# A nanobody against the helices of prefoldin subunit 1

The target is prefoldin subunit 1 from jawed vertebrates: MRMRSFFGLVKMAAPVDLELKKAFSELQAKVIETQQKVKLADIQIDQLNRTKKHAHLTDTEIMTLAEETRMYEGIGRMFILHPKEVIHNQLLEKQKIAEDKIKELEQRKSYLERSVKEAEDNIREMLMARRAQ

The starting binder is a nanobody of 122 residues: QVQLVESGGGLVQPGGSLRLSCAASGFTAGILLMGWYRQAPGKQRELVARFYVGGGTDYADSVKGRFTISGDNAKNTVYLQMNSLKPEDTAVYYCNALSFINPDSDELEDYWGQGTQVTVSS

Predicted structure:
């Protein structure tokens, strides 16, 4: 088979490899960035889970004391549970805030991992197209 | 000196397992992917599995579900866990790496190891 054309196959191959090199460099950078951000997010999630657990345990302790206090107060009498209710609500809010932040961080991790997969899929397609020729 | 060093081949009975390793050294540009090919006597070399720098994988249909490729990008090493081995898996297994020739080149090159024999026989 005779090769033909004024810009032959050799010349066109170089621009194709340059495009692939650019895509590869971008993927490498994206992988490094993702690994760093996912690691940081995992540390933050761990800290938030500890905050949630601590708030839950503290609330359980306060609610136990509230039960004992109510039984004790029903004999001796007074009626301010307001500080305990306020503290209970504050602890529930703290748990909710931590849970919402965890969810946001998990979504961020998912997005970053998907972004890497998409960049890699682009390279896979470029490789298949070049090798099919 | 670019070098791919395979290990882990051998003789195993049907239904057995083997784990192949391939370590890359001497590459001055990043490795885009590493993988395993195999060649049985009288057959053409065929793709078994690929591991991309981003963690993606490809498998030949004949090994899907039985073989697992994994990698450690920090060490430029890939592994092929081969389970439920069959006599049809008997072949020389070659490690492959795809990389640019050097950091300044836009030419892409395939690099090959010497191969390791896997034999599955009663």
């Amino acid at each position: 088979m005779r090769m033909r054309s004024f810009f032959g196959l050799v010349k066109m191959a170089a621009p194709v490899d340059l495009e692939l090199k650019k895509a590869f460099s971008e993927l490498q950078a994206k992988v490094i960035e993702t690994q760093q951000k996912v690691k940081l997010a995992d540390i933050q999630i761990d800290q938030l889970n500890r905050t949630k657990k601590h708030a839950h345990l503290t609330d359980t302790e306060i609610m136990t004391l509230a039960e004992e206090t109510r039984m004790y107060e029903g004999i001796g009498r007074m009626f301010i549970l307001h500080p305990k209710e306020v503290i209970h609500n504050q602890l529930l809010e703290k748990q909710k805030i931590a849970e919402d932040k965890i969810k946001e961080l998990e979504q961020r991790k998912s997005y970053l991992e998907r972004s890497v997969k998409e960049a890699e899929d682009n390279i896979r397609e470029m490789l298949m197209a070049r090798r099919a020729q | 000196q670019v070098q791919l060093v395979e290990s882990g081949g051998g003789l195993v009975q049907p239904g057995g397992s083997l784990r192949l390793s391939c370590a890359a050294s001497g590459f001055t540009a990043g490795i885009l992917l590493m993988g395993w090919y195999r060649q049985a006597p009288g057959k053409q070399r065929e793709l078994v599995a690929r591991f991309y720098v981003g963690g993606g994988t490809d498998y030949a249909d004949s090994v899907k579900g039985r073989f697992t490729i994994s990698g450690d990008n920090a060490k430029n090493t890939v592994y092929l866990q081969m389970n439920s081995l069959k006599p049809e898996d008997t072949a020389v297994y070659y490690c492959n790496a795809l990389s640019f020739i050097n950091p300044d080149s836009d030419e892409l090159e395939d690099y090959w190891g010497q191969g390791t024999q896997v034999t599955v026989s009663s």

The site spans two helical stretches of the target. L20, F24, L27, I123 and L127 form a hydrophobic face, with D17 and K21 on one flank and K117, E120, D121, R124 and R131 on the other. At the start, the binder's L32, V53, L98, F100 and L108 cover the face, while CDR2 reaches the target's E120 and R124 and the tip of CDR3 reaches its K21. Residues are numbered sequentially along each chain, without an antibody numbering scheme.

All structures and outcomes here are predictions from a structural model, plausible but untested by experiment. Each variant is compared with its parent, the best design up to that point.

## The hydrophobic face and its rim

The first variant combines D58->S in CDR2 with L98->R in CDR3, and it scores below the starting design. In the parent, D58 forms a salt bridge with the target's R124, and L98 rests on the target's L127. The variant cannot be placed reliably. Serine gives up the charge pairing, and arginine brings a positive charge to a hydrophobic spot near the target's R131, so either edit could be responsible.

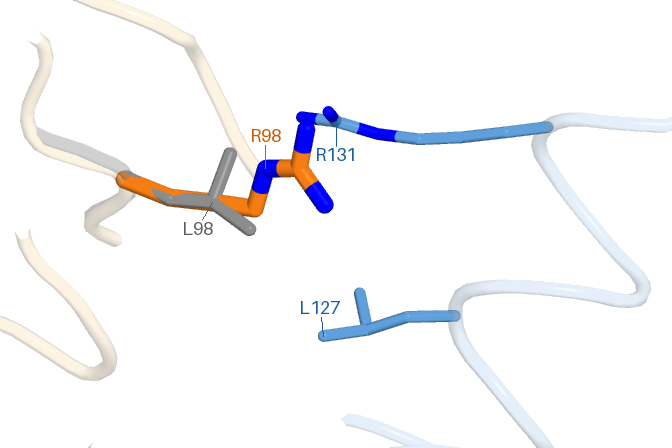
L98->R is overlaid on the parent's pose near target L127 and R131, with the old side chain gray, the new one orange and the target's residues blue. In every panel, a dashed line is a polar contact in that particular model; the text goes by what most predictions agree on, which may be fewer bonds.

E107->S, in CDR3, gives a better predicted binder. The glutamate only grazes the target's D17, and the serine has no persistent contact. Its neighbours change, however: D106 leaves the target's D17 and forms a salt bridge with K21, and L108 gains a backbone hydrogen bond to the target's R130. Removing an acid from beside another acid may let the loop settle more comfortably. This variant becomes the parent.

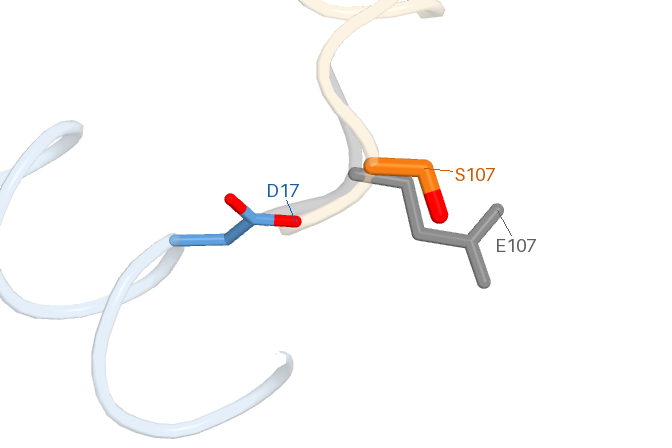
E107->S is shown beside the target's D17.

With F100->I, the design is expected to be a weaker binder. The parent's phenylalanine lies against the target's K21 and F24, whereas the variant has no dependable pose. A flat ring can cover both an aromatic neighbour and the aliphatic stem of a lysine, and the smaller, branched isoleucine probably cannot. F100 stays.

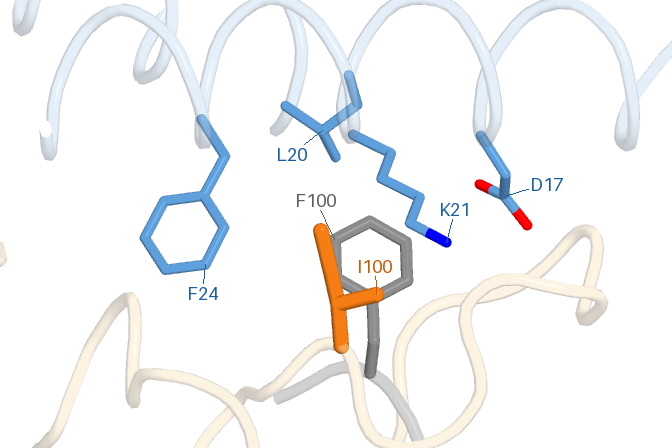
F100->I is overlaid on the parent's pose among target D17, L20, K21 and F24.

G30->S, in CDR1, scores far below the parent. The glycine makes only glancing contact with the target's F24 and Q28, yet with serine the model finds no convincing placement. Such light contacts do not explain so large a loss. The loop may need a backbone shape that glycine adopts more easily than other residues.

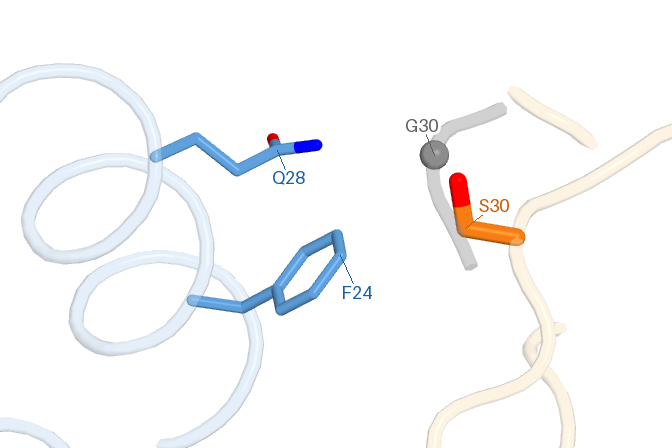
G30->S is shown next to target F24 and Q28.

## CDR2 and the charged flanks

G56->L makes a poorer predicted binder. The parent's glycine forms a backbone hydrogen bond with the target's E120. In the variant the nanobody docks differently, and the leucine lies against the target's T34, Q35 and V116. A purely hydrophobic side chain seems a poor match for the charged surroundings of the original position, and the edit is dropped.

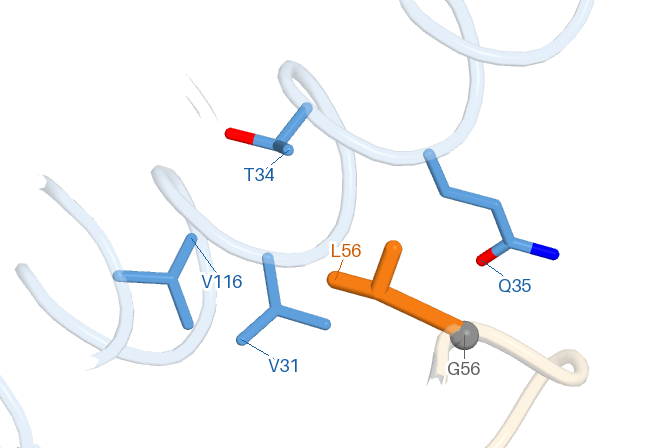
G56->L is shown with the parent overlaid on the new pose, near target V31, T34, Q35 and V116.

The pair V53->I and G56->R scores about level with the parent. Isoleucine keeps the valine's contacts with the target's F24 and L27, reaches Q28 and adds a backbone hydrogen bond to E120. Arginine preserves the glycine's bond to the target's E120 and pairs with D121, but it also lies against the like-charged R124. Elsewhere, the binder's L108 loses its bond to the target's R130. Gains and costs may cancel, and neither edit is kept.

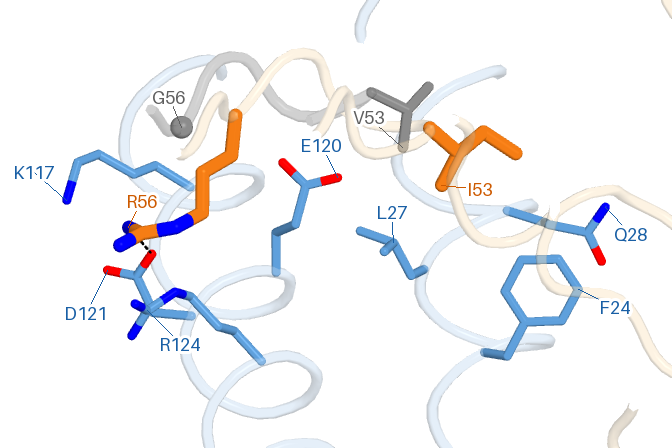
V53->I and G56->R are shown with target F24, L27, Q28, K117, E120, D121 and R124.

D58->L is expected to be a much weaker binder. It removes the aspartate's salt bridge to the target's R124, and no reliable pose remains. Because this edit stands alone, it shows that position 58 matters in this parent, most likely because a carboxylate offsets the arginine's charge as leucine cannot.

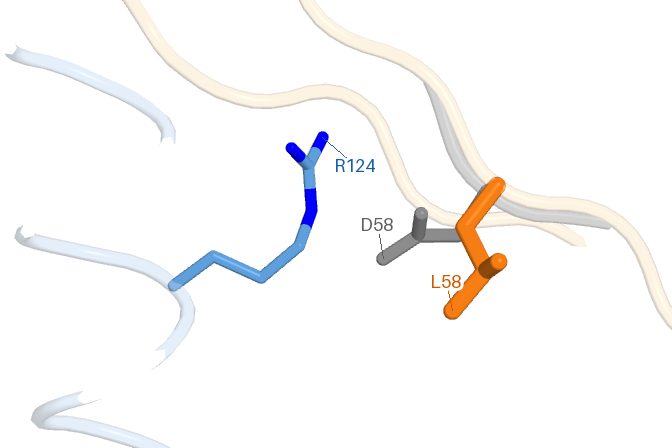
D58->L is overlaid on the parent's pose beside target R124.

On the opposite flank, D106->K in CDR3 scores far below the parent. The aspartate touches the target's L18 and forms a salt bridge with K21, while the lysine variant has no trustworthy placement. Reversing the charge presumably turns attraction to K21 into repulsion.

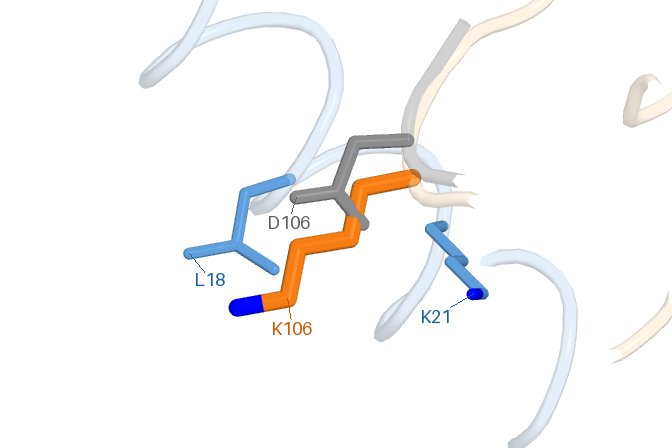
D106->K is overlaid on the parent's pose near target L18 and K21.

Back in CDR2, Y52->F together with D58->K yields a much poorer predicted binder. In the parent, Y52 lies against the target's E120 and R124, and D58 pairs with that same arginine. The model cannot place the variant with confidence. A lysine facing R124 is a likely cause, consistent with the other replacements of D58, but the cost of losing the tyrosine hydroxyl cannot be separated from it.

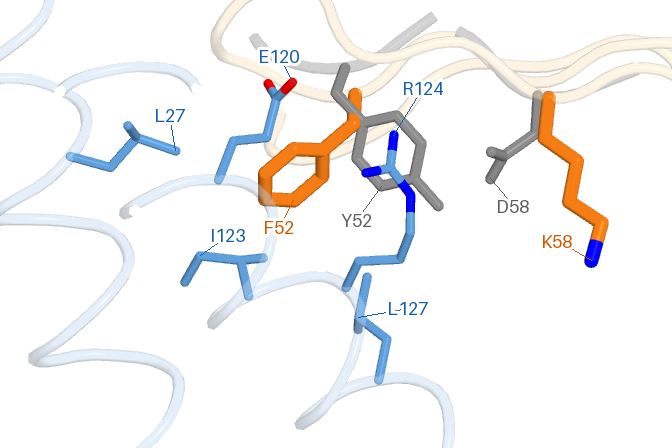
Y52->F and D58->K are overlaid on the parent's pose with target L27, E120, I123, R124 and L127.

G56->D scores above the parent. In place of the glycine's backbone bond to the target's E120, the aspartate forms salt bridges with both K117 and R124, although it sits near the acidic D121. The surrounding contacts shift too. The binder's A29 gains a backbone hydrogen bond to the target's Q28, and its G54 loses one to E120. The binder's L32 trades the target's I123 for L20, and its Y52 trades E120 for M128.

Leucine, arginine and aspartate together suggest that this position tolerates charge and does best with an acid, which can engage two basic residues at once. D56 is carried forward with S107.

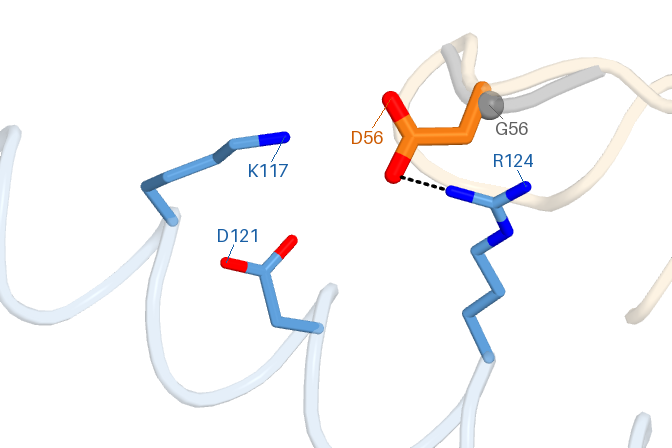
G56->D is shown with the parent overlaid on the new pose, beside target K117, D121 and R124.

## The tip and base of CDR3

A variant carrying P103->G and S107->Q is expected to be a far weaker binder. In this parent, the backbone of P103 hydrogen-bonds to the target's K21, and S107 touches the target's A14. Glycine holds no lasting contact, and glutamine only brushes the target's D17. Proline may hold the loop in shape, and position 107 may prefer a short side chain, but the paired edits leave both ideas open.

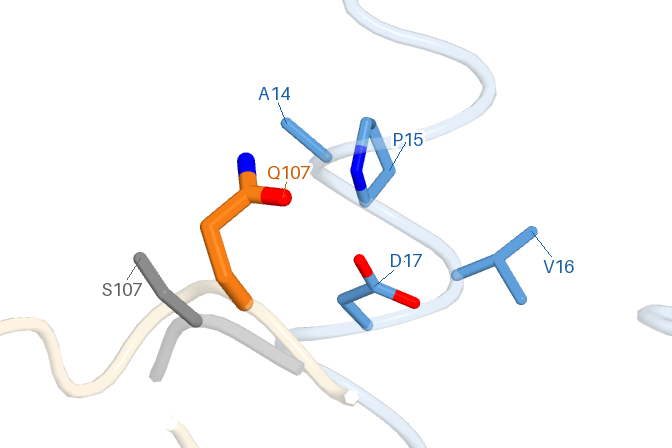
S107->Q is shown alongside target A14, P15, V16 and D17.

L98->I with N102->R also scores far below the parent. L98 is by now only lightly in contact with the target's L127 and R131, and isoleucine sits more closely against R131. Arginine at 102 skims the target's K21, as asparagine does. The binder's L32 gains the target's L127, but A29, Y52 and T57 lose their respective contacts with the target's Q28, M128 and R124. These scattered losses, or the added positive charge near K21, may account for the drop. Neither edit is kept.

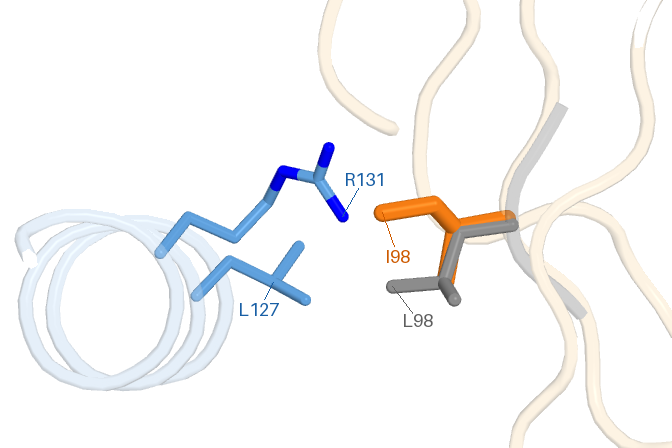
L98->I is shown beside target L127 and R131.

## CDR1 and its neighbours

G30->S, now made in the parent that carries D56, again gives a much poorer predicted binder. This time there is a pose to inspect. Where glycine hardly reaches the target, serine presses on its F24 and hydrogen-bonds to its Q28. The binder's L32 also gains the target's L127, and N96 bonds to the target's R131. However, A29 loses its bond to the target's Q28, and V53 comes away from the target's L27 and I123. Both serine variants fit the idea that a side chain here disturbs how the loop sits, at a cost that new contacts do not repay.

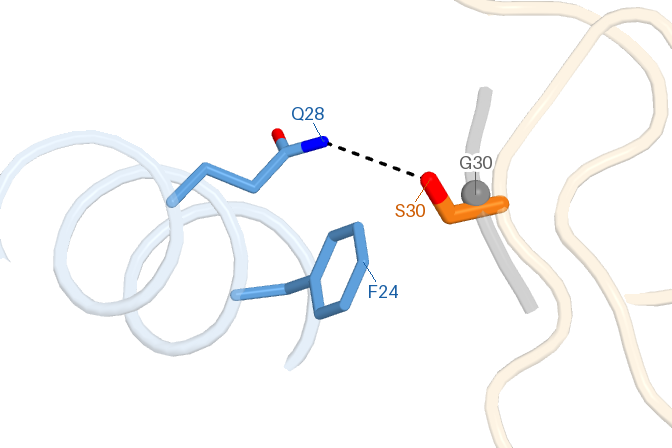
G30->S is shown in the D56 design with target F24 and Q28.

Combining L32->I with G54->E produces a design expected to be a much weaker binder. The parent's L32 nestles against the target's L20 and F24, and G54 lies just within reach of the target's E120. The variant has no reliable pose. Isoleucine's branch near the backbone could spoil the hydrophobic fit, and glutamate could be repelled by E120. Their shares of the loss are unknown.

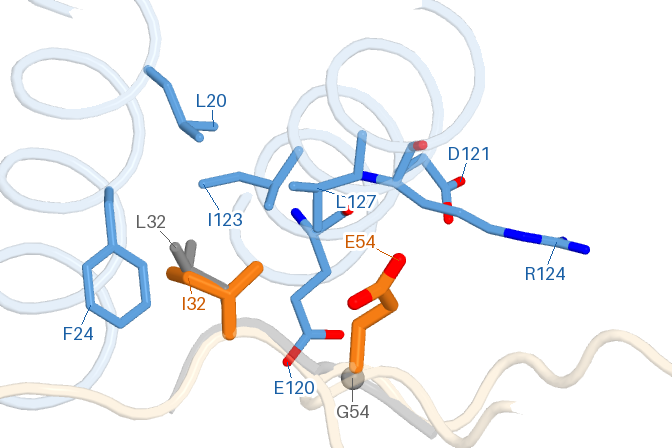
L32->I and G54->E are overlaid on the parent's pose with target L20, F24, E120, D121, I123, R124 and L127.

A29->G with L33->E scores above the parent. Position 29 gives up its backbone bond to the target's Q28 and merely grazes F24. Position 33 exchanges hydrophobic contact with the target's L127 for a salt bridge to R131, while the binder's L32 takes up contact with L127. The binder's Y52 gains a hydrogen bond to the target's R131, and L108 gains a backbone bond to its D17. Lost are the contacts of Y52 with the target's M128, T57 with its R124, and the D106 backbone with its D17.

An acid plausibly suits this spot because the binder's own R50 lies close to the target's R131, although the glycine may contribute as well. Both edits are kept.

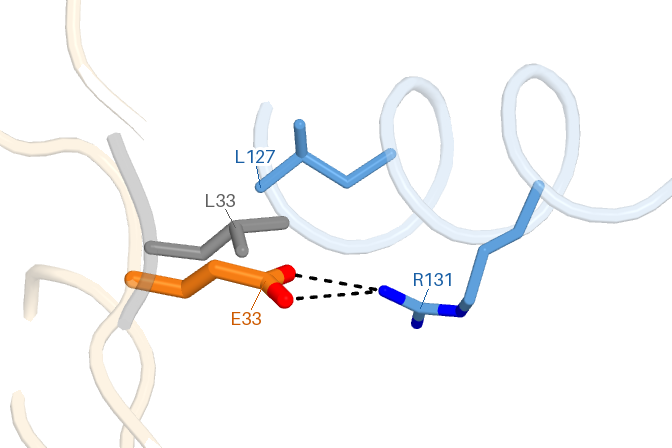
L33->E is shown next to target L127 and R131.

## The whole interface

The best design carries A29->G, L33->E, G56->D and E107->S: QVQLVESGGGLVQPGGSLRLSCAASGFTGGILEMGWYRQAPGKQRELVARFYVGGDTDYADSVKGRFTISGDNAKNTVYLQMNSLKPEDTAVYYCNALSFINPDSDSLEDYWGQGTQVTVSS

It scores far above the starting nanobody, though its predicted interface is only moderately certain.

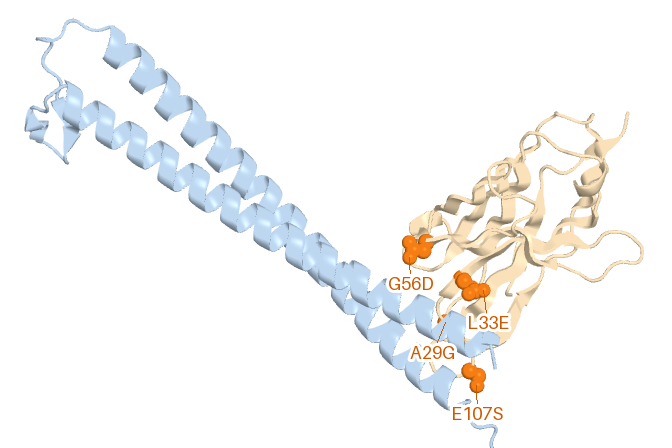
The final complex is shown with the target pale blue, the binder pale orange and the side chains that differ from the start as orange spheres.

The predictions favor a hydrophobic centre bordered by acids. In the centre, the binder's L32 covers the target's L20, F24 and L127, its V53 covers L27 and I123, and the ring of its F100 spans L20, K21 and F24. The binder's Y52 lies along the target's R124 and L127 and hydrogen-bonds to R131. At the border, D56 pairs with the target's K117 and R124, E33 with its R131, and E109 with its K11. The CDR3 backbone holds the target's K21 through P103 and S105, and its D17 through L108.

The model also favors keeping aspartate at binder positions 58 and 106, even though their earlier salt bridges do not appear in the final pose, along with glycine at 30 and serine over glutamate at 107. It disfavors leucine at 56 or 58, lysine at 106, and isoleucine in place of the ring at 100. More tentatively, it argues against adding positive charge beside the target's lysines and arginines.